# Substitutions in an antibody Fv directed at an actinomycete peroxiredoxin

The target was a peroxiredoxin from Actinomycetes, possibly a single domain of the full protein.

Target sequence: MMRHARLVAVVVAAAALFAGCSDGQVQRDGDSDRSGYIEGDGAVSTYPPAEREPAPDFSGPLLDGDDTFELADAAGDVVVLNVWGSWCPPCRKEAPGLQAVHEALRDQGVRFVGVNTRDDETAANAFEDEFGITYPSVFDPKGEALLAFRKTVPPGAIPSTLVIDRQGRIAARVLGAISETSLRQLVADIAAEDPTAS

Starting Fv: VH: QVQLQESGPGLVKPSQTLSLSCTVSGGSEDDWWLLTSWIRQYPGKGLEWIGYIDFQGETDYNPSLKSRITISQHTSENQFSLKLNSVTVADTAVYYCARPNGGNNSPSRLAIWGQGTMVTVSS VL: QSVLTQPPSASGSPGQSVTISCTGTSSDVEELGFVSWYQHHPGKAPKLIISEDSNRPSGVPDRFSGSKSGNTASLTVSGLQAEDEAEYYCSSLADDDRLVFGGGTKLTVL

In silico complex, binder last:
């Protein structure tokens, strides 16, 4: 039984598939012919593992609570960080998809956190109730906590979504709304990365 | 589909107040939250940012002009206005209004511009 | 006040590539903020061609590309065509999140 020659070929094919997957997703910035990652006029930027920058230190008080979210406490998880406001029409448009991806992936080392900005607690809570949001949000009414991301997320670029890989590096940035299908694919691709290949 | 159109006087005398309006047409109702910026260009020179106003009525102004500028919104008329006090010849320019499109409400991303209106400050 | 410095002119032949630089030179700016690039043909409105350093809006040809490294942003126009002859302006959000424009670059297609 000559099984060793097939194992070598499978290993080589697996490495090629990993590289091909990364190549297929990286160059979607500004492309109007986007496939599955972009809703509306927003832009998806994906970064190859070798080019990723560490996420900055980020923390803030949670909406309607005494607890504090600390990004450093999510090390080892993929973090999906969504900047939103209750007053934001495209935020309302994407909210059902964000919740659906959160529900689908929460037991697989994927952690959602919102950043509620330029808003008030009553309006933010009404938004969460309306859309059934179950992941926590940092309450950032003056945008002070968001300043940690000012090199990544432009002021007023709401909604925005960051995907932070398991090593705490910014792996993707979405400026504008994102569909459930696009977000699920983006997060799944990042969550499936081999940490030894970086 | 979204169009911006500036209007106002073509000629203003020194020391007077320049008043311009920007009329928005053809947008969707989801565009009401977008900021509106004013930019100008002196003939043969570069672009200069004047300021912006967001849907909450909050403004941010170029520091060199801040003491002379008022930007206002008139939501029921789909209009925005710029007032510039105490004009001089240095305020002679083409004036533009501009805004982001509906996917990204950033002041750095002015995707939609009006045609511009020429204003001359002269005695 | 932040200042963005661009070369006053640039030129290239049809089919060549040209790169236009934009450098922050103000005492208040140690790093460029988010950079946008605008194309301005005489008598028309400016057109956004690059935003957030390298994002190309829908409808902008892929021969336009942007990059940023440290305090310098670059617009590259490859495969030059006659219609690319225009003035090009960079803009950046300063450290206080206010918009600043560069002085402009007149691109000539030879």
């Amino acid at each position: 039984m000559m099984r060793h020659a097939r194992l070598v070929a499978v290993v080589v094919a697996a490495a090629a598939l990993f590289a091909g997957c990364s190549d297929g997703q990286v160059q979607r910035d500004g492309d109007s012919d986007r496939s599955g990652y972009i809703e509306g006029d927003g832009a998806v930027s994906t970064y190859p593992p070798a080019e990723r920058e560490p996420a900055p230190d980020f923390s803030g008080p949670l909406l309607d609570g005494d607890d504090t979210f600390e990004l450093a406490d999510a090390a080892g998880d993929v973090v999906v960080l969504n900047v939103w406001g209750s007053w934001c029409p495209p935020c309302r448009k994407e909210a059902p998809g964000l919740q659906a991806v959160h529900e689908a992936l929460r037991d697989q080392g994927v952690r959602f956190v919102g950043v509620n900005t330029r808003d008030d607690e009553t309006a933010a809570n009404a938004f969460e109730d309306e859309f059934g949001i179950t992941y926590p949000s940092v309450f950032d009414p003056k945008g002070e906590a968001l300043l940690a991301f000012r090199k990544t997320v432009p002021p007023g670029a709401i909604p925005s979504t960051l995907v932070i890989d398991r090593q705490g590096r910014i792996a993707a940035r979405v400026l504008g709304a994102i569909s459930e299908t696009s977000l699920r694919q983006l997060v799944a691709d990042i969550a499936a990365e081999d940490p030894t290949a970086s | 589909q979204v169009q911006l159109q500036e209007s106002g006087p073509g000629l203003v005398k020194p020391s007077q107040t320049l008043s311009l309006s920007c009329t928005v047409s053809g947008g969707s109702e989801d565009d009401w939250w977008l900021l509106t910026s004013w930019i100008r260009q002196y003939p043969g020179k570069g672009l200069e940012w004047i300021g912006y106003i967001d849907f909450q009525g909050e403004t941010d102004y170029n520091p060199s002009l801040k003491s002379r500028i008022t930007i206002s919104q008139h939501t029921s008329e789909n209009q925005f206005s710029l007032k510039l006090n105490s004009v001089t010849v240095a305020d002679t320019a083409v004036y533009y209004c501009a805004r982001p499109n509906g996917g990204n409400n950033s002041p750095s991303r002015l995707a939609i511009w009006g045609q511009g209106t020429m204003v001359t400050v002269s005695s | 006040q932040s200042v963005l410095t661009q070369p006053p002119s640039a030129s290239g032949s049809p089919g060549q590539s040209v790169t236009i630089s934009c450098t922050g030179t103000s005492s208040d700016v140690e790093e460029l903020g988010f950079v946008s690039w605008y194309q301005h043909h005489p008598g028309k409105a400016p057109k956004l061609i690059i935003s957030e350093d390298s994002n190309r809006p829908s409808g902008v040809p892929d021969r336009f590309s942007g990059s940023k490294s440290g305090n310098t942003a670059s617009l590259t126009v490859s495969g030059l065509q006659a219609e690319d002859e225009a003035e090009y302006y960079c803009s950046s959000l300063a450290d206080d999140d206010r918009l600043v424009f560069g002085g402009g670059t007149k691109l000539t297609v030879l």

The modelled site comprised a hydrophobic patch at W87, P89 and P90, the basic residues K93 and R118, the loop from R150 to A157, and the strand residue L175. All structures and binding outcomes described here were computed, and none came from an assay.

Binder residues are prefixed VH or VL and numbered sequentially along each chain; unprefixed residues belong to the target. Each step was compared with the template, the best design up to that point. Substitutions were made in pairs, so their individual contributions could only be inferred.

## Step 1: VH G103R + VL D97E

VH G103R + VL D97E was notable for leaving predicted binding about the same. In CDR-H3, VH G103 had grazed L175, G176 and A177, whereas the arginine lay against D41. In CDR-L3, VL E97 lost the aspartate's contact with P155. The pose shifted, and the salt bridge from VH D30 to K93 disappeared. Gains and losses may have cancelled, and the template was retained.

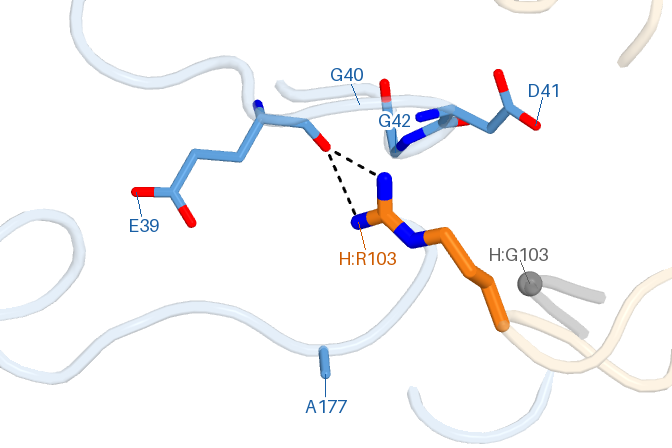
VH G103R near target E39–G42 and A177, with the old side chain in gray, the new one in orange and target residues in blue. Dashes in these pictures mark polar contacts in a single prediction; some don't hold up in repeat predictions, and the text doesn't count them.

## Step 2: VH D30M + VL L93S

Following VH D30M + VL L93S, the Fv was predicted to bind more weakly. In CDR-H1, methionine kept the contact of VH D30 with P89 and added P90, but could not pair with K93. In CDR-L3, serine gave up the packing of VL L93 on P155, plausibly because a small polar group covers a proline ring poorly. The pair was discarded.

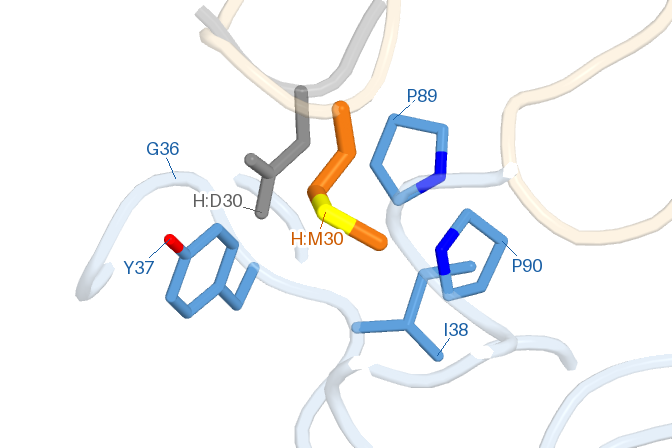
VH D30M near target G36–I38, P89 and P90, with the old binder superimposed on the new pose.

## Step 3: VL F34L + VL N55T

Swapping in VL F34L + VL N55T gave a weaker predicted binder, which was set aside. VL F34 in CDR-L1 had lain along R150–P154; leucine kept only P154 and reached R173. In CDR-L2, threonine lost the faint contacts of VL N55 with R34 and A43. Removing the broad aromatic face seemed the likelier cause.

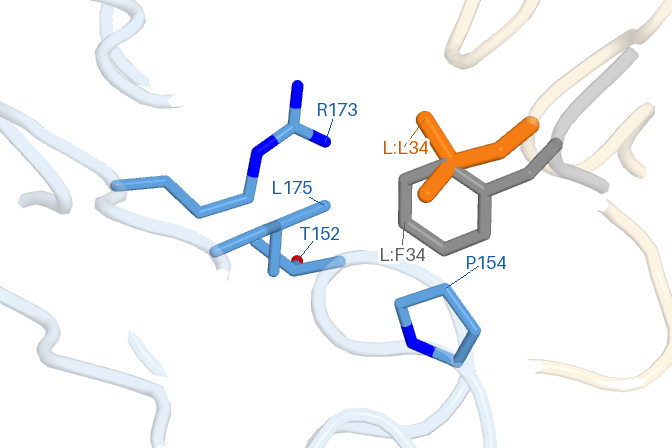
VL F34L near target T152, P154, R173 and L175, with the old binder superimposed on the new pose.

## Step 4: VH G103E + VL D95E

VH G103E + VL D95E merited attention because it improved predicted binding, and it became the template. VH E103 brushed P90, I158 and P159 as well as G176 and A177, which the glycine had already approached. VL E95 in CDR-L3 remained at the edge of R150, like the aspartate. The pose shifted and VH D30 lost its bridge to K93. These marginal contacts did not explain the gain.

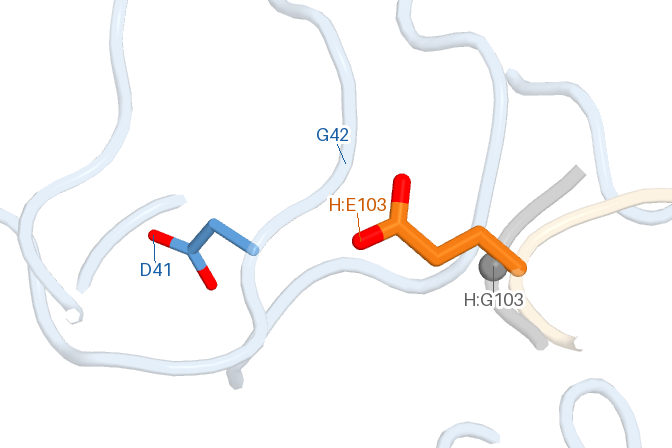
VH G103E near target D41 and G42.

## Step 5: VL E52F + VL R56H

Following VL E52F + VL R56H, predicted binding was much weaker, and the template stood. Both positions lie in CDR-L2. VL F52 rested on P154 and L175 just as the glutamate had, and neither residue at VL 56 held a stable contact. The contacts offered no explanation, although a bulky, uncharged ring may fit poorly near R173.

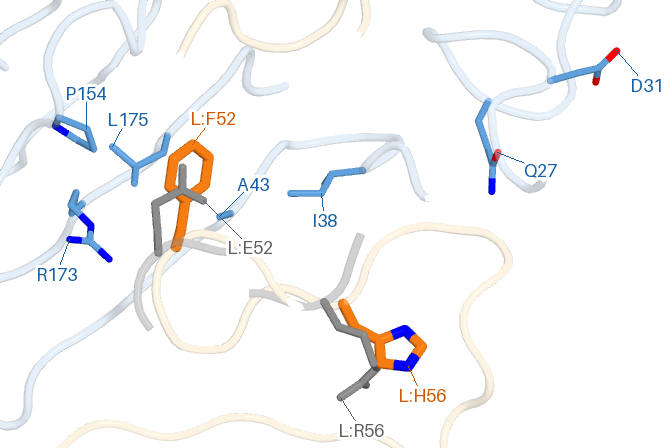
VL E52F + VL R56H with target Q27, D31, I38, A43, P154, R173 and L175.

## Step 6: VH S106L + VL L93D

Swapping in VH S106L + VL L93D left a far weaker predicted binder, and neither was kept. In CDR-H3, VH S106 had hydrogen-bonded to the P155 backbone; leucine, lacking a hydroxyl, instead leaned on P154, G156 and A157. VL D93 lost the leucine's contact with P155. VL D97 also left P155, and VL F34 left R150 and K151, suggesting a general loosening along this loop.

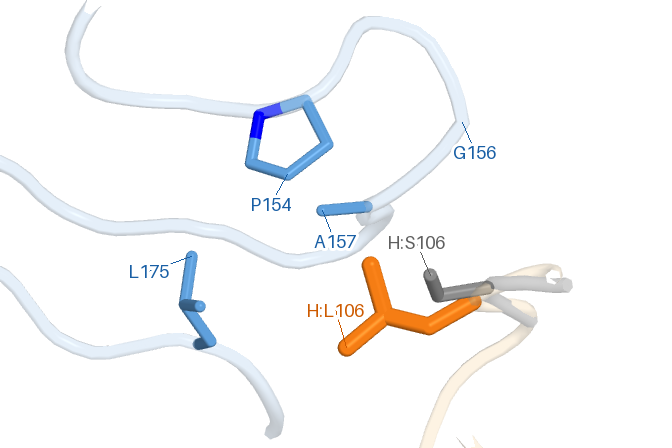
VH S106L near target P154, G156, A157 and L175, with the old binder superimposed on the new pose.

## Step 7: VH D54W + VL F34E

VH D54W + VL F34E was informative because it sharply impaired predicted binding. In CDR-H2, tryptophan replaced the salt bridge from VH D54 to R118 with packing against R118 and G156. VL E34 abandoned R150–P154 and paired with R173. VH E58 gained a bridge to R118, and VL E95 a backbone hydrogen bond with R150, but these polar contacts apparently could not compensate. The pair was rejected.

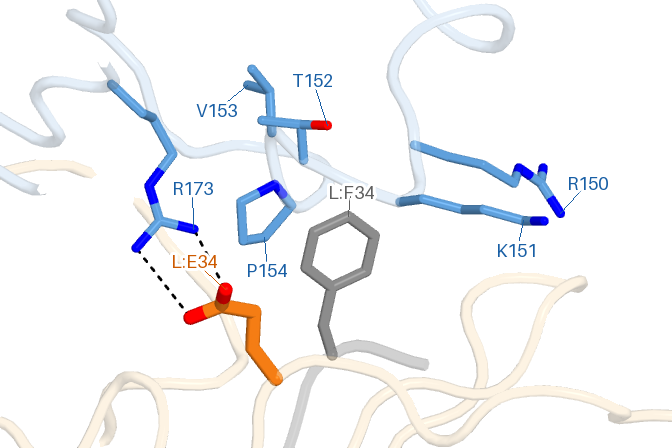
VL F34E near target R150–P154 and R173.

## Step 8: VH W33M + VL R56L

Following VH W33M + VL R56L, the Fv was expected to bind much more weakly, so the template was unchanged. VH W33 in CDR-H1 had covered W87, C88, P89 and P90, and methionine no longer reached P90. VL 56 made no lasting contact before or after. A flexible chain probably matched this ring-rich patch less well than the flat indole.

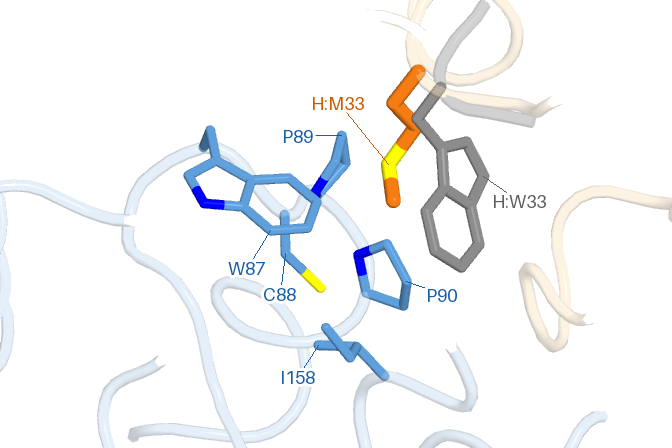
VH W33M near target W87–P90 and I158.

## Step 9: VH G102N + VL G33R

Swapping in VH G102N + VL G33R produced a stronger predicted binder, which became the template. VH N102 in CDR-H3 only skimmed P90, as the glycine had. In CDR-L1, VL G33 had made no stable contact, but the arginine lay against K151 and hydrogen-bonded to the R150 backbone, despite approaching that residue's positive charge. VL D97 gained a salt bridge with R150, and VL E95 a backbone hydrogen bond. These acids may have offset the repulsion.

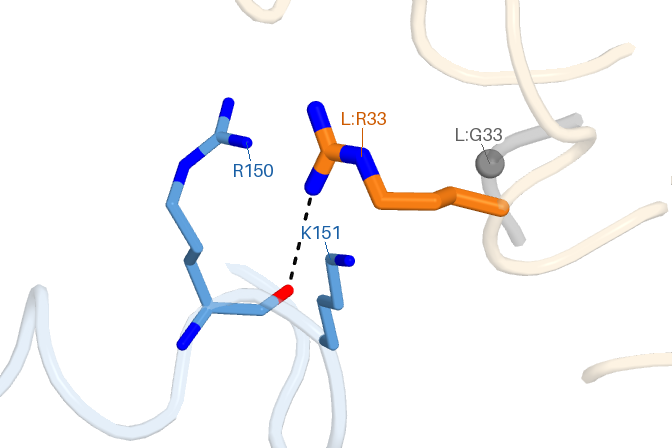
VL G33R near target R150 and K151, with the old binder superimposed on the new pose.

## Step 10: VH S106D + VH R109Y

VH S106D + VH R109Y, both in CDR-H3, drew attention by impairing predicted binding. VH S106 now rested on A157, whereas the aspartate met P154, a nonpolar partner ill-suited to a charge. Tyrosine lost the light contact of VH R109 with A43. VH W33 gained I158 and VH P107 gained P155, but VH Q56 lost its hydrogen bond to R118. The pair was dropped.

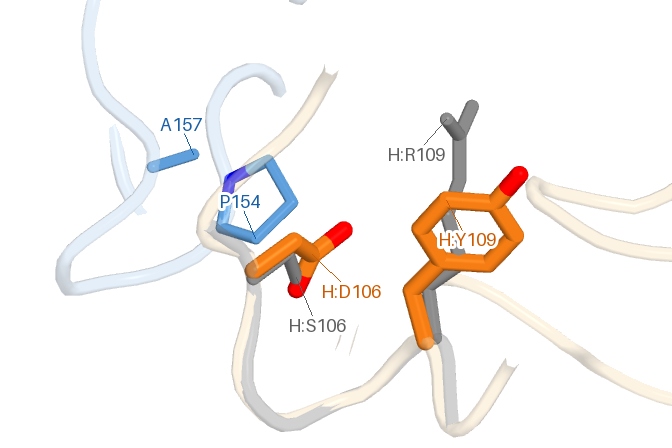
VH S106D + VH R109Y with target P154 and A157, the old binder superimposed on the new pose.

## Step 11: VH E103R + VL F34L

Following VH E103R + VL F34L, predicted binding weakened, and the template was kept. VH 103 remained only loosely in touch with the target, including D41 and P90. VL L34 again surrendered R150–V153, resting on P154 and L175. VL L93 lost P155, and VL E95 lost a salt bridge with R150. The resemblance to step 3 pointed toward the missing ring, though the charge reversal may have contributed.

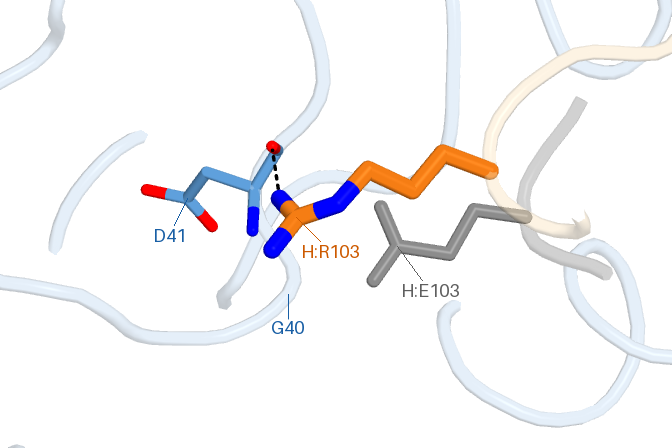
VH E103R near target G40 and D41.

## Step 12: VH F55L + VL E31R

Swapping in VH F55L + VL E31R yielded a much weaker predicted binder in a different pose, and it was discarded. In CDR-H2, leucine lost the packing of VH F55 on W87. In CDR-L1, VL E31 had been close to K151, whereas the arginine paired with D120 and touched T122. Losing an aromatic contact while reversing a charge beside a basic loop may have dislodged the Fv.

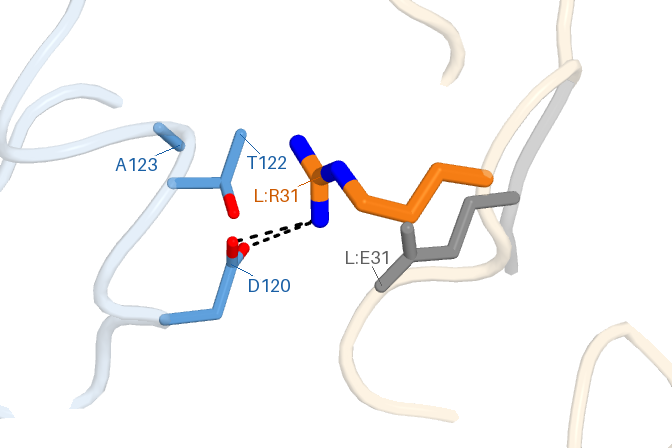
VL E31R near target D120, T122 and A123, with the old binder superimposed on the new pose.

## Step 13: VH Q56F + VL S58R

VH Q56F + VL S58R was of interest because it improved predicted binding, and it became the template. In CDR-H2, phenylalanine exchanged the hydrogen bond from VH Q56 to R118 for packing on both W87 and R118, partners that suit an aromatic ring. VH F55 released W87, while VH E58 bridged to R118. In CDR-L2, VL S58 had lacked a stable contact, and the arginine brushed I38, E39 and G40, perhaps helped by the acidity of that loop.

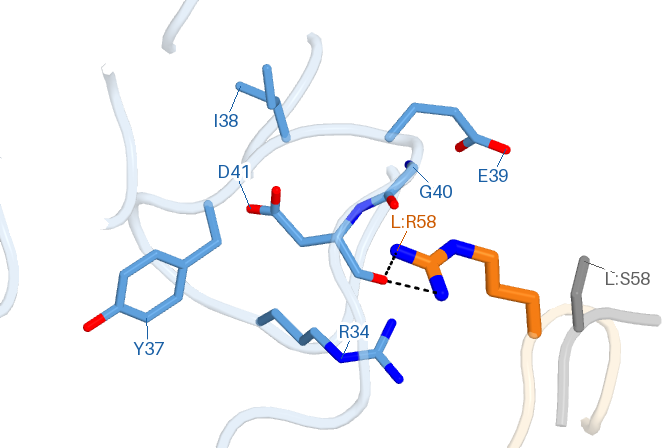
VL S58R near target R34 and Y37–D41.

## Step 14: VH R109P + VL F34H

Following VH R109P + VL F34H, predicted binding was far weaker, and neither was adopted. VL H34 retained T152–P154 and hydrogen-bonded to the R150 backbone, but lost the phenylalanine's packing on R150 and K151. Proline removed the slight contacts of VH R109 with A43 and L175. Despite gains at VH E103 and VL E52, the hydrogen bonds from VH N104 to P159 and VH N105 to I158 broke, suggesting that proline had distorted CDR-H3.

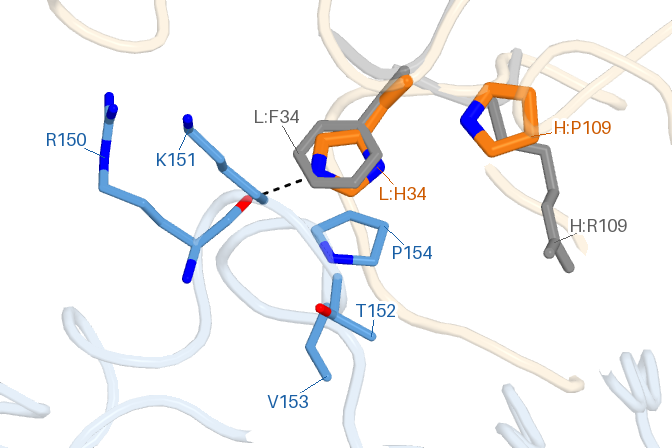
VL F34H + VH R109P with target R150–P154.

## Step 15: VH F56R + VL E52V

Swapping in VH F56R + VL E52V left a weaker predicted binder, so the template stood. VH R56 hydrogen-bonded to the R118 backbone but lost the ring's packing on W87 and R118. VH E58 also lost its bridge, possibly through competition from the added positive charge. VL V52 kept L175 but, unlike the glutamate, missed R173. New W87 contacts from VH W32 and VH F55 apparently did not make up the difference.

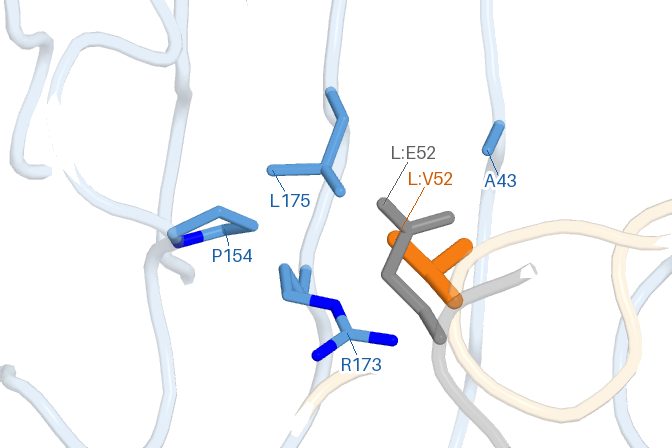
VL E52V near target A43, P154, R173 and L175.

## Step 16: VH D30M + VL R56Y

VH D30M + VL R56Y was noteworthy for barely moving predicted binding, and the template was retained. Methionine kept P89 but lost the K93 bridge, which VH D30 had regained in this template. VL Y56 lay against R34, where the arginine had held no contact. Backbone hydrogen bonds appeared between VL E52 and R173 and between VL F64 and R34. These additions may have balanced a modest loss.

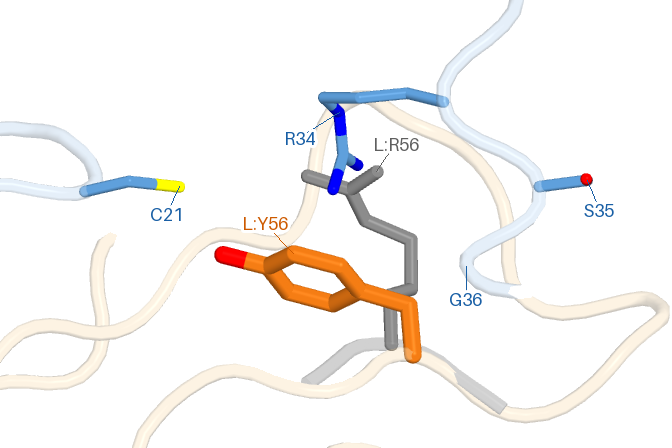
VL R56Y near target C21 and R34–G36, with the old binder superimposed on the new pose.

## Step 17: VH D30W + VH E58L

Following VH D30W + VH E58L, the Fv was predicted to bind more weakly, and the pair was rejected. VH W30 spread over P89, P90 and K93 without the aspartate's salt bridge. In CDR-H2, leucine reduced the bridge from VH E58 to R118 to a glancing contact, and VL R33 slipped off K151. Added hydrophobic surface seemed a poor exchange for the charge pairs.

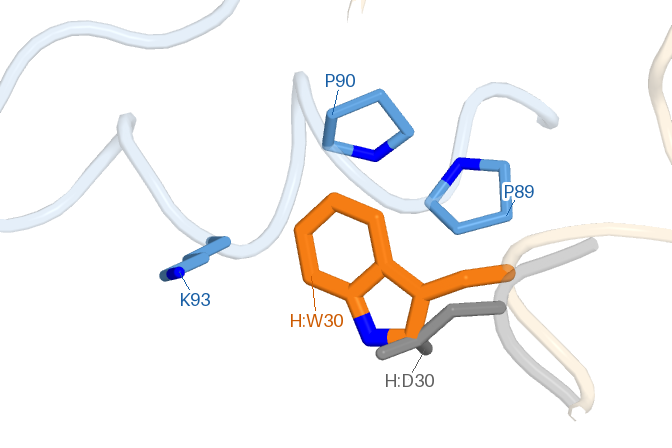
VH D30W near target P89, P90 and K93.

## Final design and requirements of the site

The best design arose in step 13 and carried VH Q56F + G102N + G103E and VL G33R + S58R + D95E. It was predicted to bind far better than the starting Fv, with a confidently modelled interface.

Final Fv: VH: QVQLQESGPGLVKPSQTLSLSCTVSGGSEDDWWLLTSWIRQYPGKGLEWIGYIDFFGETDYNPSLKSRITISQHTSENQFSLKLNSVTVADTAVYYCARPNNENNSPSRLAIWGQGTMVTVSS VL: QSVLTQPPSASGSPGQSVTISCTGTSSDVEELRFVSWYQHHPGKAPKLIISEDSNRPRGVPDRFSGSKSGNTASLTVSGLQAEDEAEYYCSSLAEDDRLVFGGGTKLTVL

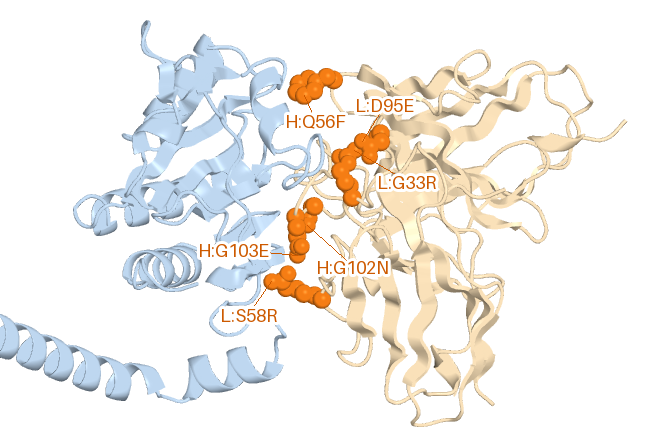
The final complex, with the target in pale blue, the binder in pale orange and side chains differing from the start as orange spheres.

The predictions favored aromatic side chains on the main packing surfaces: VH W33 over W87, P89 and P90, VH F56 against W87 and R118, and VL F34 along R150–P154. They also favored hydrophobic VL L93 on P155, and a CDR-H3 conformation that let VH N104 and VH N105 hydrogen-bond to the backbone at P159 and I158.

Around this core, the models preferred acids facing the target's basic residues: VH D54 and VH E58 at R118, VL E31 at K151, VL E95 and VL D97 at R150, and VL E52 beside R173. The bridge from VH D30 to K93 appeared more dispensable. Arginine was accommodated at VL 33, where it reached the R150 backbone with acids nearby.

Subject to the pairing of all substitutions, the predictions argued against replacing VL F34, VH W33 or VH F55, placing polar residues at VL 93, and exchanging VL E52 or the acids at R118 for hydrophobic residues. They likewise disfavored reversing the charge at VL 31 and altering VH S106 or VH R109.